User: How can a nanobody grip a patch where greasy leucine, methionine and phenylalanine side chains lie among acidic groups and exposed backbone? The target is a Nocardiopsis protein containing a ribosomal protein L7/L12 C-terminal domain.

Target: MAGLFGRSPKIPRDVVPLTEDAIAQARELVRQGKQINAVKVIREQSGMGLAEAKAMADALREGRQVPVAPAPGMSLADRVRRLRGEDRIADAVRLVATETGMTEAEAALFIEHLA

Starting nanobody: QVQLVESGGGLVQPGGRLRLSCAASGFTLSGANVQWYRQSPGTERELVAAIFSANGFTDYGDSVKGRFTISRDNAKTTVYLEMNSLKPEDTATYYCSALRGLKMYWGRGTQVTVSS

The two are predicted to dock like this:
């Protein structure tokens, strides 16, 4: 699904990224037609201004990608090490490629040098 | 020929700050996935920070998250590691690496020593 990542979002440059949980809440409210509630959730979870929050809610309603804050917890490297320890090398390669945008061949090389 | 050169290491007191630089000759870093690794005697080399070219994603080891920041300059010729709130356990040789064209390039390392 490379097509959606090929365009820059129309969201202002200084927008603070939301966590995946906050985005999921806002997206569900937008799906229910509760656009104003989605804007409120975005503002409460990020502290961004009304104009920026409205732009983000509009992006969600239109199905556009929005910036996502990294989830708290395990780093990409730690997630790779965990998968490697479980002998799930193919899953680790896919994880790295998905998170970083590199090819799977490049991801395998990155994983090889990750201690 | 591709060369990576680290600089900015040195001796600093606990709680101090340092900024490491990694520069390349023979190619630009703008298209490369760049990492900082560190190793101290008696330990395995560990990933400290990485910056990825396709989307600008950054990743950090747990022991440095919140204290270290990896970044690129606007010309994308230099990658930095800004190290704040340094601790004695951060003492190590720090290596810059670049992944490009299915090859991994390494610098020679720069020493960081955190001691009172």
């Amino acid at each position: 699904m490379a097509g959606l990542f090929g365009r820059s979002p129309k969201i202002p440059r200084d927008v603070v990224p939301l966590t995946e949980d906050a985005i999921a809440q806002a997206r569900e409210l937008v799906r229910q037609g509760k656009q104003i509630n989605a804007v409120k959730v975005i503002r409460e979870q990020s502290g961004m201004g009304l104009a920026e929050a409205k732009a983000m809610a509009d992006a969600l309603r239109e199905g556009r990608q929005v910036p996502v804050a990294p989830a708290p917890g395990m780093s990409l490297a730690d997630r790779v090490r965990r998968l490697r320890g479980e002998d799930r090398i193919a899953d680790a390669v896919r994880l790295v490629a998905t998170e970083t945008g590199m090819t799977e061949a490049e991801a395998a090389l990155f994983i090889e040098h990750l201690a | 020929q591709v060369q990576l050169v680290e600089s900015g290491g040195g001796l600093v007191q606990p709680g101090g700050r340092l900024r490491l630089s990694c520069a390349a000759s023979g190619f630009t870093l703008s298209g490369a996935n760049v990492q900082w690794y560190r190793q101290s005697p008696g330990t395995e080399r560990e990933l400290v920070a990485a910056i990825f070219s396709a989307n600008g994603f950054t990743d950090y080891g747990d022991s440095v998250k919140g204290r270290f920041t990896i970044s690129r300059d606007n010309a994308k010729t230099t990658v930095y590691l800004e190290m704040n709130s340094l601790k004695p356990e951060d003492t190590a040789t720090y290596y810059c690496s670049a992944l490009r064209g299915l090859k991994m390039y390494w610098g020679r390392g720069t020493q960081v020593t955190v001691s009172s």

Expert: It has to cover nonpolar surface while leaving polar groups with partners or water. All structures and binding effects here are computed, not measured in experiments. Numbering runs sequentially along each chain, without an antibody scheme. Every substitution is in the binder, and each variant is compared with the working design, the best so far.

User: What happens with alanine 54 to tyrosine and aspartate 59 to serine, both in CDR2?

Expert: Predicted binding is much weaker. Ala54 originally rests on target Gly101, while Asp59 hydrogen-bonds to the backbone of target Leu76 and Ala77. Tyrosine may crowd the loop and serine may fall short, but the variant has no reliable pose to check.

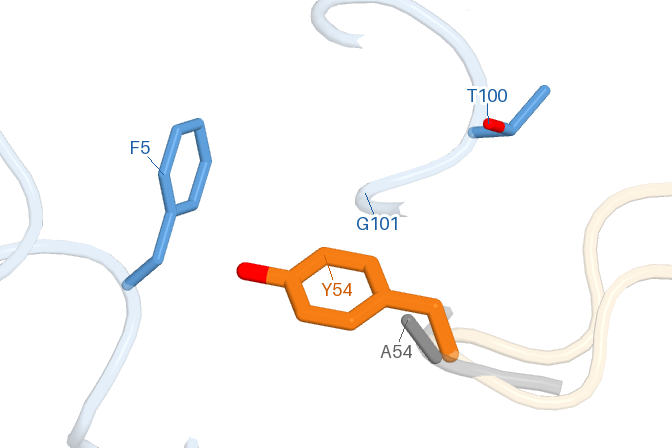
Alanine 54 to tyrosine is overlaid on the earlier pose, with the old side chain gray, the new orange, and target Thr100 and Gly101 blue. In every panel, a dashed line is a polar contact in that particular model; the description keeps to bonds found in a majority of the models.

User: And phenylalanine 57 to asparagine with aspartate 59 to asparagine?

Expert: This gives weaker predicted binding. It removes a ring lying against target Leu76 and a negative charge at the start of that helix. Either could matter, as the new contacts are uncertain.

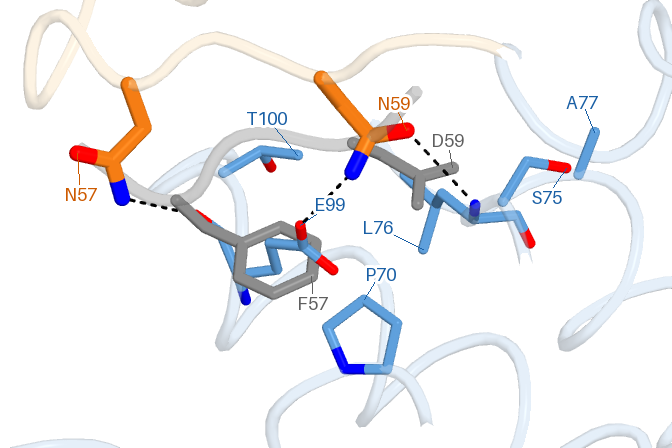
Phenylalanine 57 to asparagine and aspartate 59 to asparagine appear with target Leu76 and Ala77.

User: What about alanine 54 to threonine with leucine 102 to phenylalanine, in CDR3?

Expert: Binding is predicted to be far weaker. Ala54 meets target Gly101, and Leu102 meets target Ala105 and Glu106. Extra bulk might fit poorly, though no dependable pose confirms that.

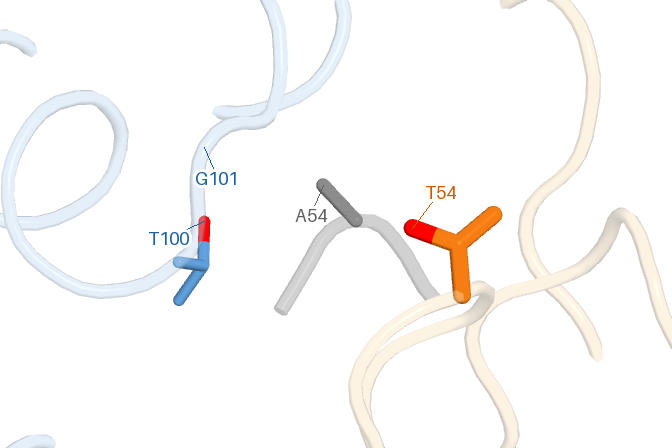
Alanine 54 to threonine is overlaid on the earlier pose beside target Thr100 and Gly101.

User: Phenylalanine 52 to valine, in CDR2, with aspartate 59 to glycine?

Expert: Predicted binding is much weaker. Phe52 nestles among target Leu76, Thr100, Met102 and Phe110. The variant's placement is uncertain, but valine probably cannot span that patch, and glycine has no side chain to replace Asp59's hydrogen bonds.

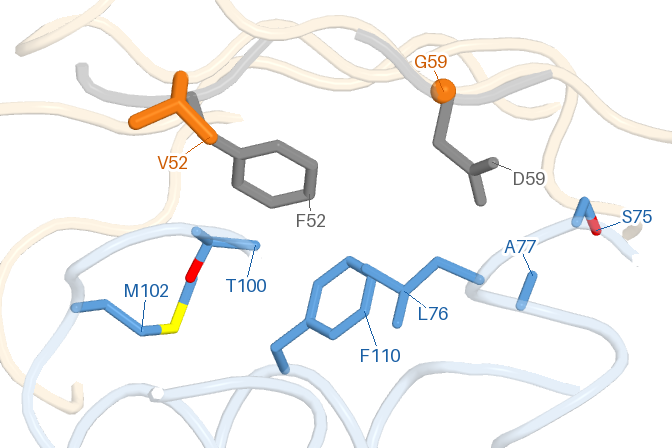
Phenylalanine 52 to valine and aspartate 59 to glycine are overlaid near target Leu76 and Phe110.

User: Phenylalanine 52 to aspartate with leucine 99 to methionine, in CDR3?

Expert: Far weaker binding is predicted, without a trustworthy pose. Burying a charge in the ring's place would likely be costly. Methionine may also alter the packing Leu99 had with target Glu106, Leu109 and Phe110.

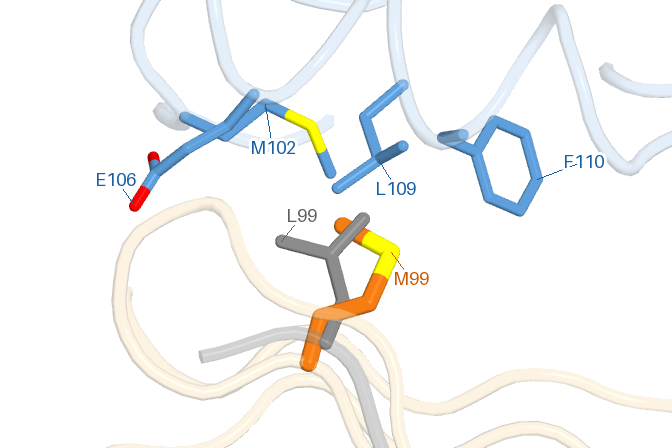
Leucine 99 to methionine is overlaid near target Glu106, Leu109 and Phe110.

User: How about phenylalanine 52 to alanine and leucine 102 to tryptophan?

Expert: Modelled binding is weaker. Alanine presumably leaves the nonpolar patch uncovered, while tryptophan adds bulk where leucine met target Ala105. The new arrangement is unresolved.

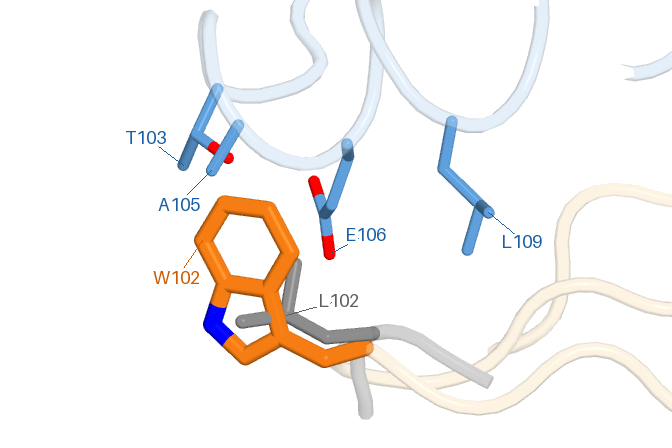
Leucine 102 to tryptophan is overlaid near target Ala105 and Glu106.

User: Asparagine 33 to histidine, in CDR1, with leucine 99 to isoleucine?

Expert: Predicted binding is stronger, and this becomes the working design. Asn33 only grazed target Met102; His33 lies against it and hydrogen-bonds to target Glu106. Ile99 keeps leucine's partners and adds Met102. Together these gains seem to outweigh lost packing of Phe52 on target Leu76 and Leu102 on Glu106.

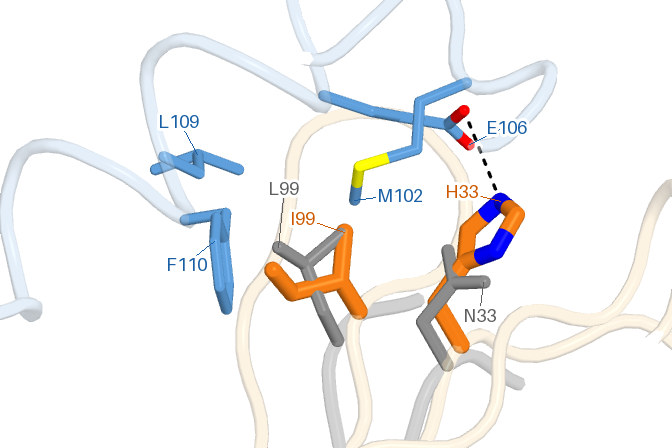
Asparagine 33 to histidine and leucine 99 to isoleucine appear with target Met102 and Glu106.

User: Phenylalanine 52 to methionine with aspartate 59 to threonine?

Expert: The prediction is weaker binding. Met52 keeps the ring's partners, and Phe57 gains contact with target Glu99. Thr59 still touches target Leu76 but lacks aspartate's hydrogen bonds to the backbone, which may be the greater cost.

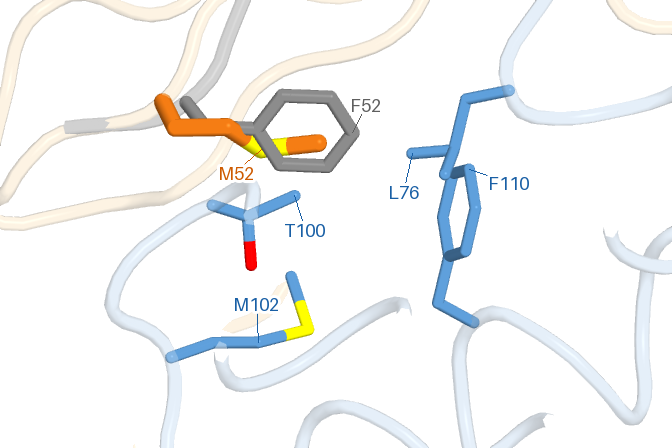
Phenylalanine 52 to methionine appears with target Thr100, Met102 and Phe110.

User: What about asparagine 55 to proline and phenylalanine 57 to arginine, in CDR2?

Expert: Binding is predicted to be stronger, so both are kept. Arg57 trades packing on target Leu76 for a salt bridge with target Glu99, despite the target's Arg79 nearby. Pro55 gives up asparagine's contacts with target Glu99 and Thr100, but Ala54 shifts from target Gly101 to Thr100, forming a hydrogen bond between backbones. Proline may shape the loop for that pairing.

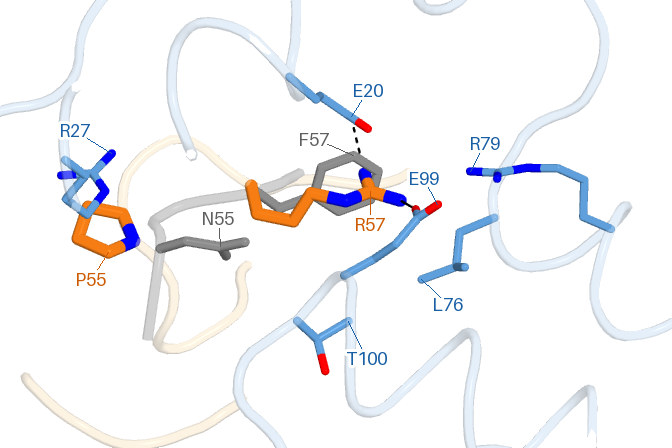
Asparagine 55 to proline and phenylalanine 57 to arginine appear near target Glu99 and Thr100, with the old binder overlaid on the new pose.

User: Aspartate 59 to valine with leucine 102 to alanine?

Expert: Predicted binding becomes much weaker. Valine touches target Leu76 but cannot replace aspartate's hydrogen bonds. Phe52 also loses Leu76, and Ala54 loses target Thr100. Binder position 102 makes little contact either way, so valine is the likelier cause.

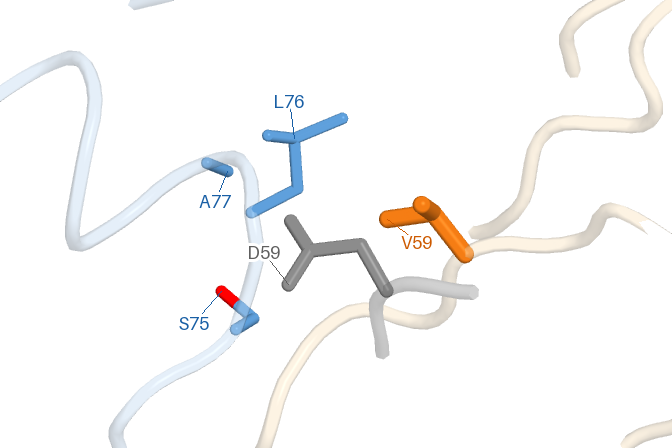
Aspartate 59 to valine appears with target Ser75, Leu76 and Ala77.

User: Proline 55 to glutamate and isoleucine 99 to asparagine?

Expert: Much weaker binding is expected, and no clear pose emerges. Asparagine probably suits target Leu109 and Phe110 less well than isoleucine, while glutamate may loosen the loop near an acidic surface.

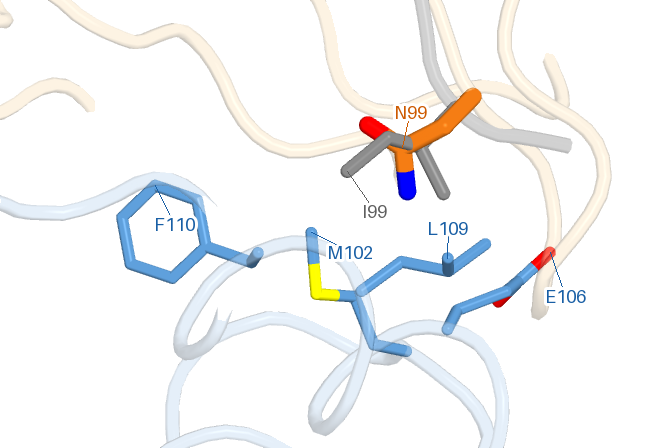
Isoleucine 99 to asparagine is overlaid near target Leu109 and Phe110.

User: And proline 55 to threonine with arginine 57 to tyrosine?

Expert: Predicted binding is weaker. Thr55 hydrogen-bonds to the backbone of target Thr100, and Tyr57 lies against target Leu76. That apparently fails to repay the lost salt bridge and Ala54's lost hold on Thr100.

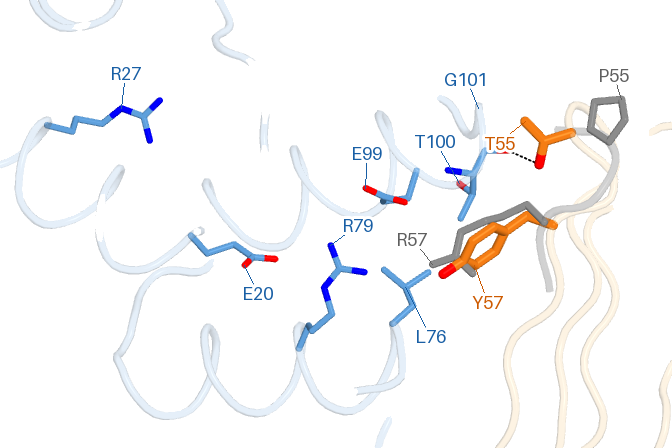
Proline 55 to threonine and arginine 57 to tyrosine appear with target Leu76, Glu99 and Thr100.

User: Histidine 33 to phenylalanine with proline 55 to glycine?

Expert: Computed binding is far weaker. Phe33 touches target Met102 and Glu106 but cannot supply histidine's hydrogen bond. Gly55, like proline, makes no lasting contact, yet Ala54 loses target Thr100, perhaps through added flexibility. Framework Leu47 also leaves target Phe110.

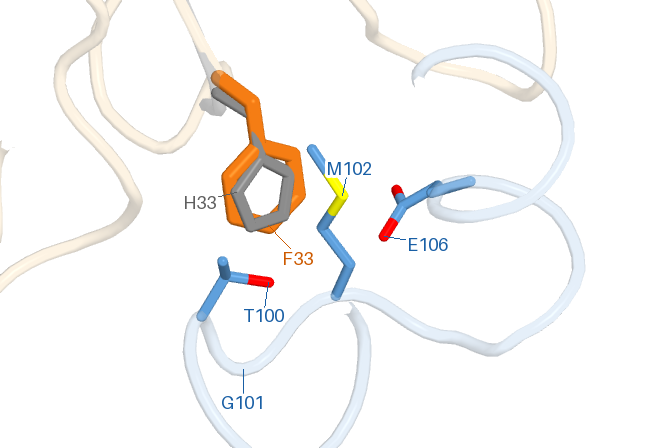
Histidine 33 to phenylalanine appears with target Met102 and Glu106.

User: Phenylalanine 52 to leucine with glycine 56 to serine?

Expert: This pair makes predicted binding much weaker and leaves the pose uncertain. Leucine may cover the nonpolar patch less fully than the ring. Gly56 has no stable target contact, so any effect there may involve CDR2's shape.

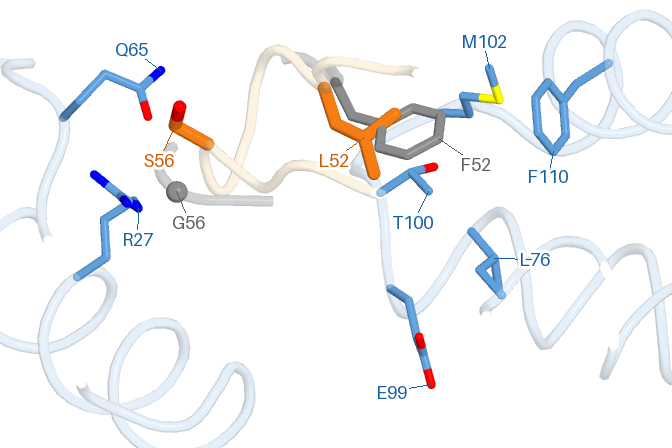
Phenylalanine 52 to leucine and glycine 56 to serine are overlaid near target Thr100, Met102 and Phe110.

User: Phenylalanine 52 to methionine with leucine 102 to tyrosine?

Expert: Predicted binding is far weaker. The central ring disappears, and a larger side chain replaces one that only brushed target Ala105 and Leu109. Without a reliable pose, contacts cannot apportion the loss.

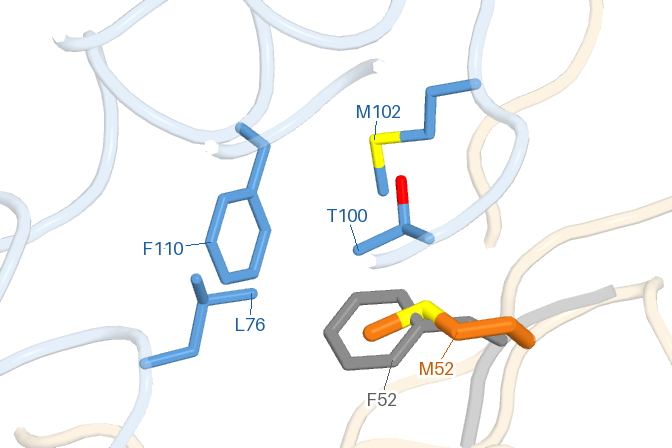
Phenylalanine 52 to methionine appears with target Leu76, Met102 and Phe110.

User: What of proline 55 to isoleucine and threonine 58 to tryptophan?

Expert: Much weaker binding is predicted. Neither original CDR2 residue holds the target steadily, and their replacements merely skim target Gly101 and Pro17, respectively. The pose shifts and Ala54 loses target Thr100, plausibly contributing.

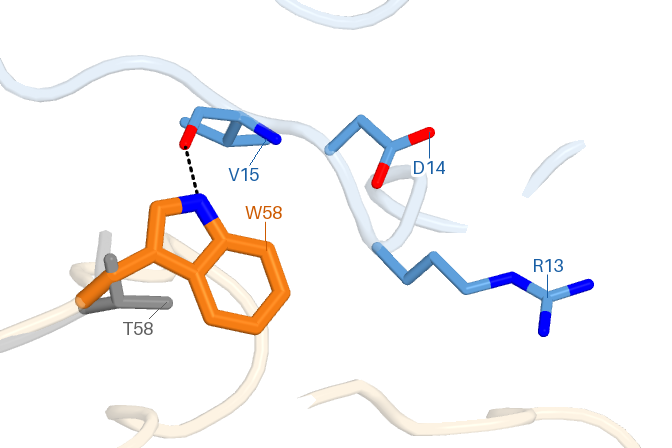
Threonine 58 to tryptophan appears near target Arg13, Asp14 and Val15, with the old binder overlaid on the new pose.

User: Histidine 33 to leucine with proline 55 to tyrosine?

Expert: Modelled binding is much weaker. Leu33 meets target Met102 and Phe110, Tyr55 meets target Thr100 and Gly101, and binder Tyr37 hydrogen-bonds to target His113's backbone. These seem poor compensation for losing His33's bond to Glu106, Ala54's to Thr100, and Leu47's contact with Phe110.

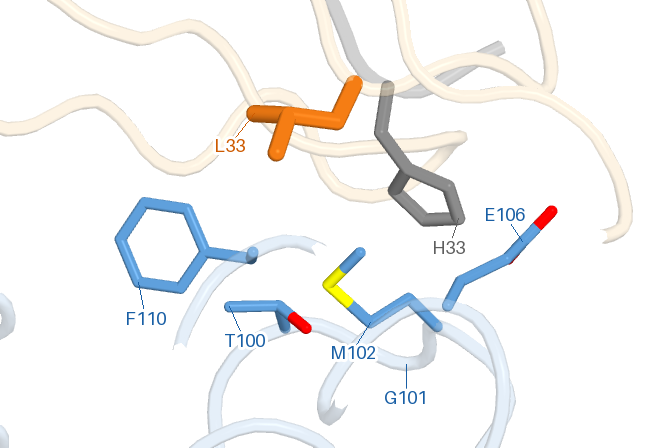
Histidine 33 to leucine appears with target Met102, Glu106 and Phe110.

User: Serine 53 to threonine, in CDR2, with leucine 102 to aspartate?

Expert: Predicted binding is stronger, and both join the working design. Thr53, like serine, only grazes target Thr100 and Gly101, while Asp102 just brushes target Leu109. The contacts do not explain the gain.

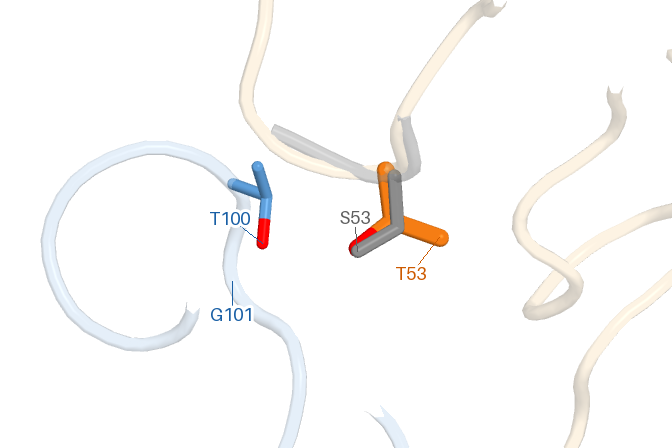
Serine 53 to threonine appears with target Thr100 and Gly101.

User: Arginine 57 to alanine with isoleucine 99 to phenylalanine?

Expert: Predicted binding is about unchanged, so the working design stays. Ala57 loses the hydrogen bond arginine now makes to target Glu99's backbone. Phe99 adds target Met102, and Asp102 gains target Thr103 and Ala105. However, target Glu106 sits near Asp102's like charge and loses hydrogen bonds from binder His33 and Gly101. Gains and losses may cancel.

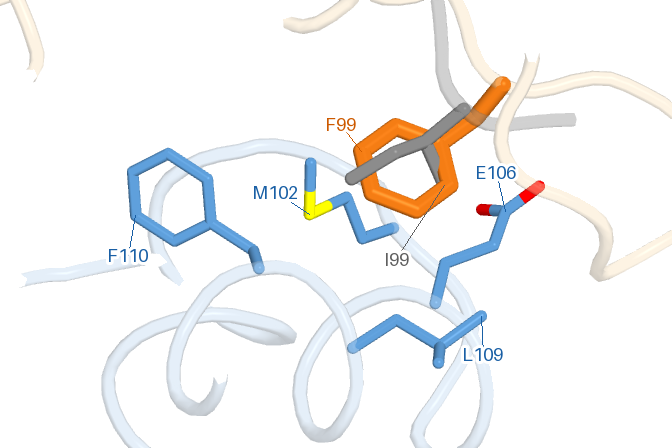
Isoleucine 99 to phenylalanine appears with target Met102, Glu106, Leu109 and Phe110.

User: Which design is best overall, and what does this target want?

Expert: The best carries His33, Thr53, Pro55, Arg57, Ile99 and Asp102. Its predicted binding is much stronger than the start's, with moderate confidence in the interface.

Final nanobody: QVQLVESGGGLVQPGGRLRLSCAASGFTLSGAHVQWYRQSPGTERELVAAIFTAPGRTDYGDSVKGRFTISRDNAKTTVYLEMNSLKPEDTATYYCSAIRGDKMYWGRGTQVTVSS

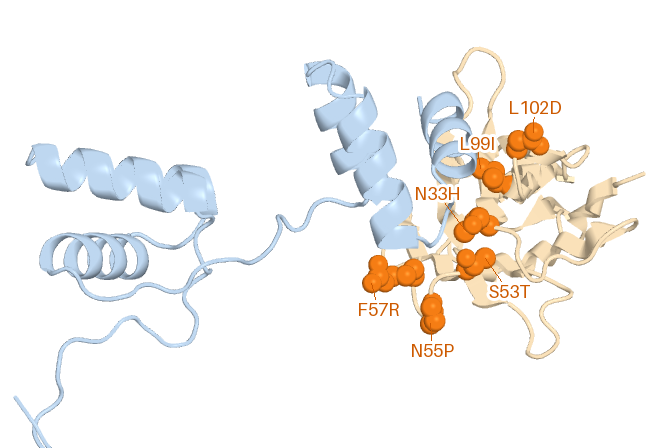
The final complex shows the target pale blue, the binder pale orange and the substituted side chains as orange spheres.

The predictions favor a nonpolar center: aromatic Phe52 over target Leu76, Met102 and Phe110, and a hydrophobic residue such as Ile99 against target Leu109 and Phe110. Binder Gln35, Leu47, Met104 and Trp106 extend coverage along target Phe110, His113 and Leu114, though no variant tests them.

Around that center, they favor polar partners: His33 for target Glu106, Asp59 for the backbone of target Leu76 and Ala77, and small Ala54 pairing with target Thr100, probably helped by Pro55. Arg57 suits target Glu99 but may be replaceable, and binder position 102 accepts aspartate.

They disfavor replacing Phe52, Asp59 or Pro55, making position 33 purely nonpolar, or enlarging binder positions 54 and 102. Because the substitutions come in pairs, each single-position preference remains an inference.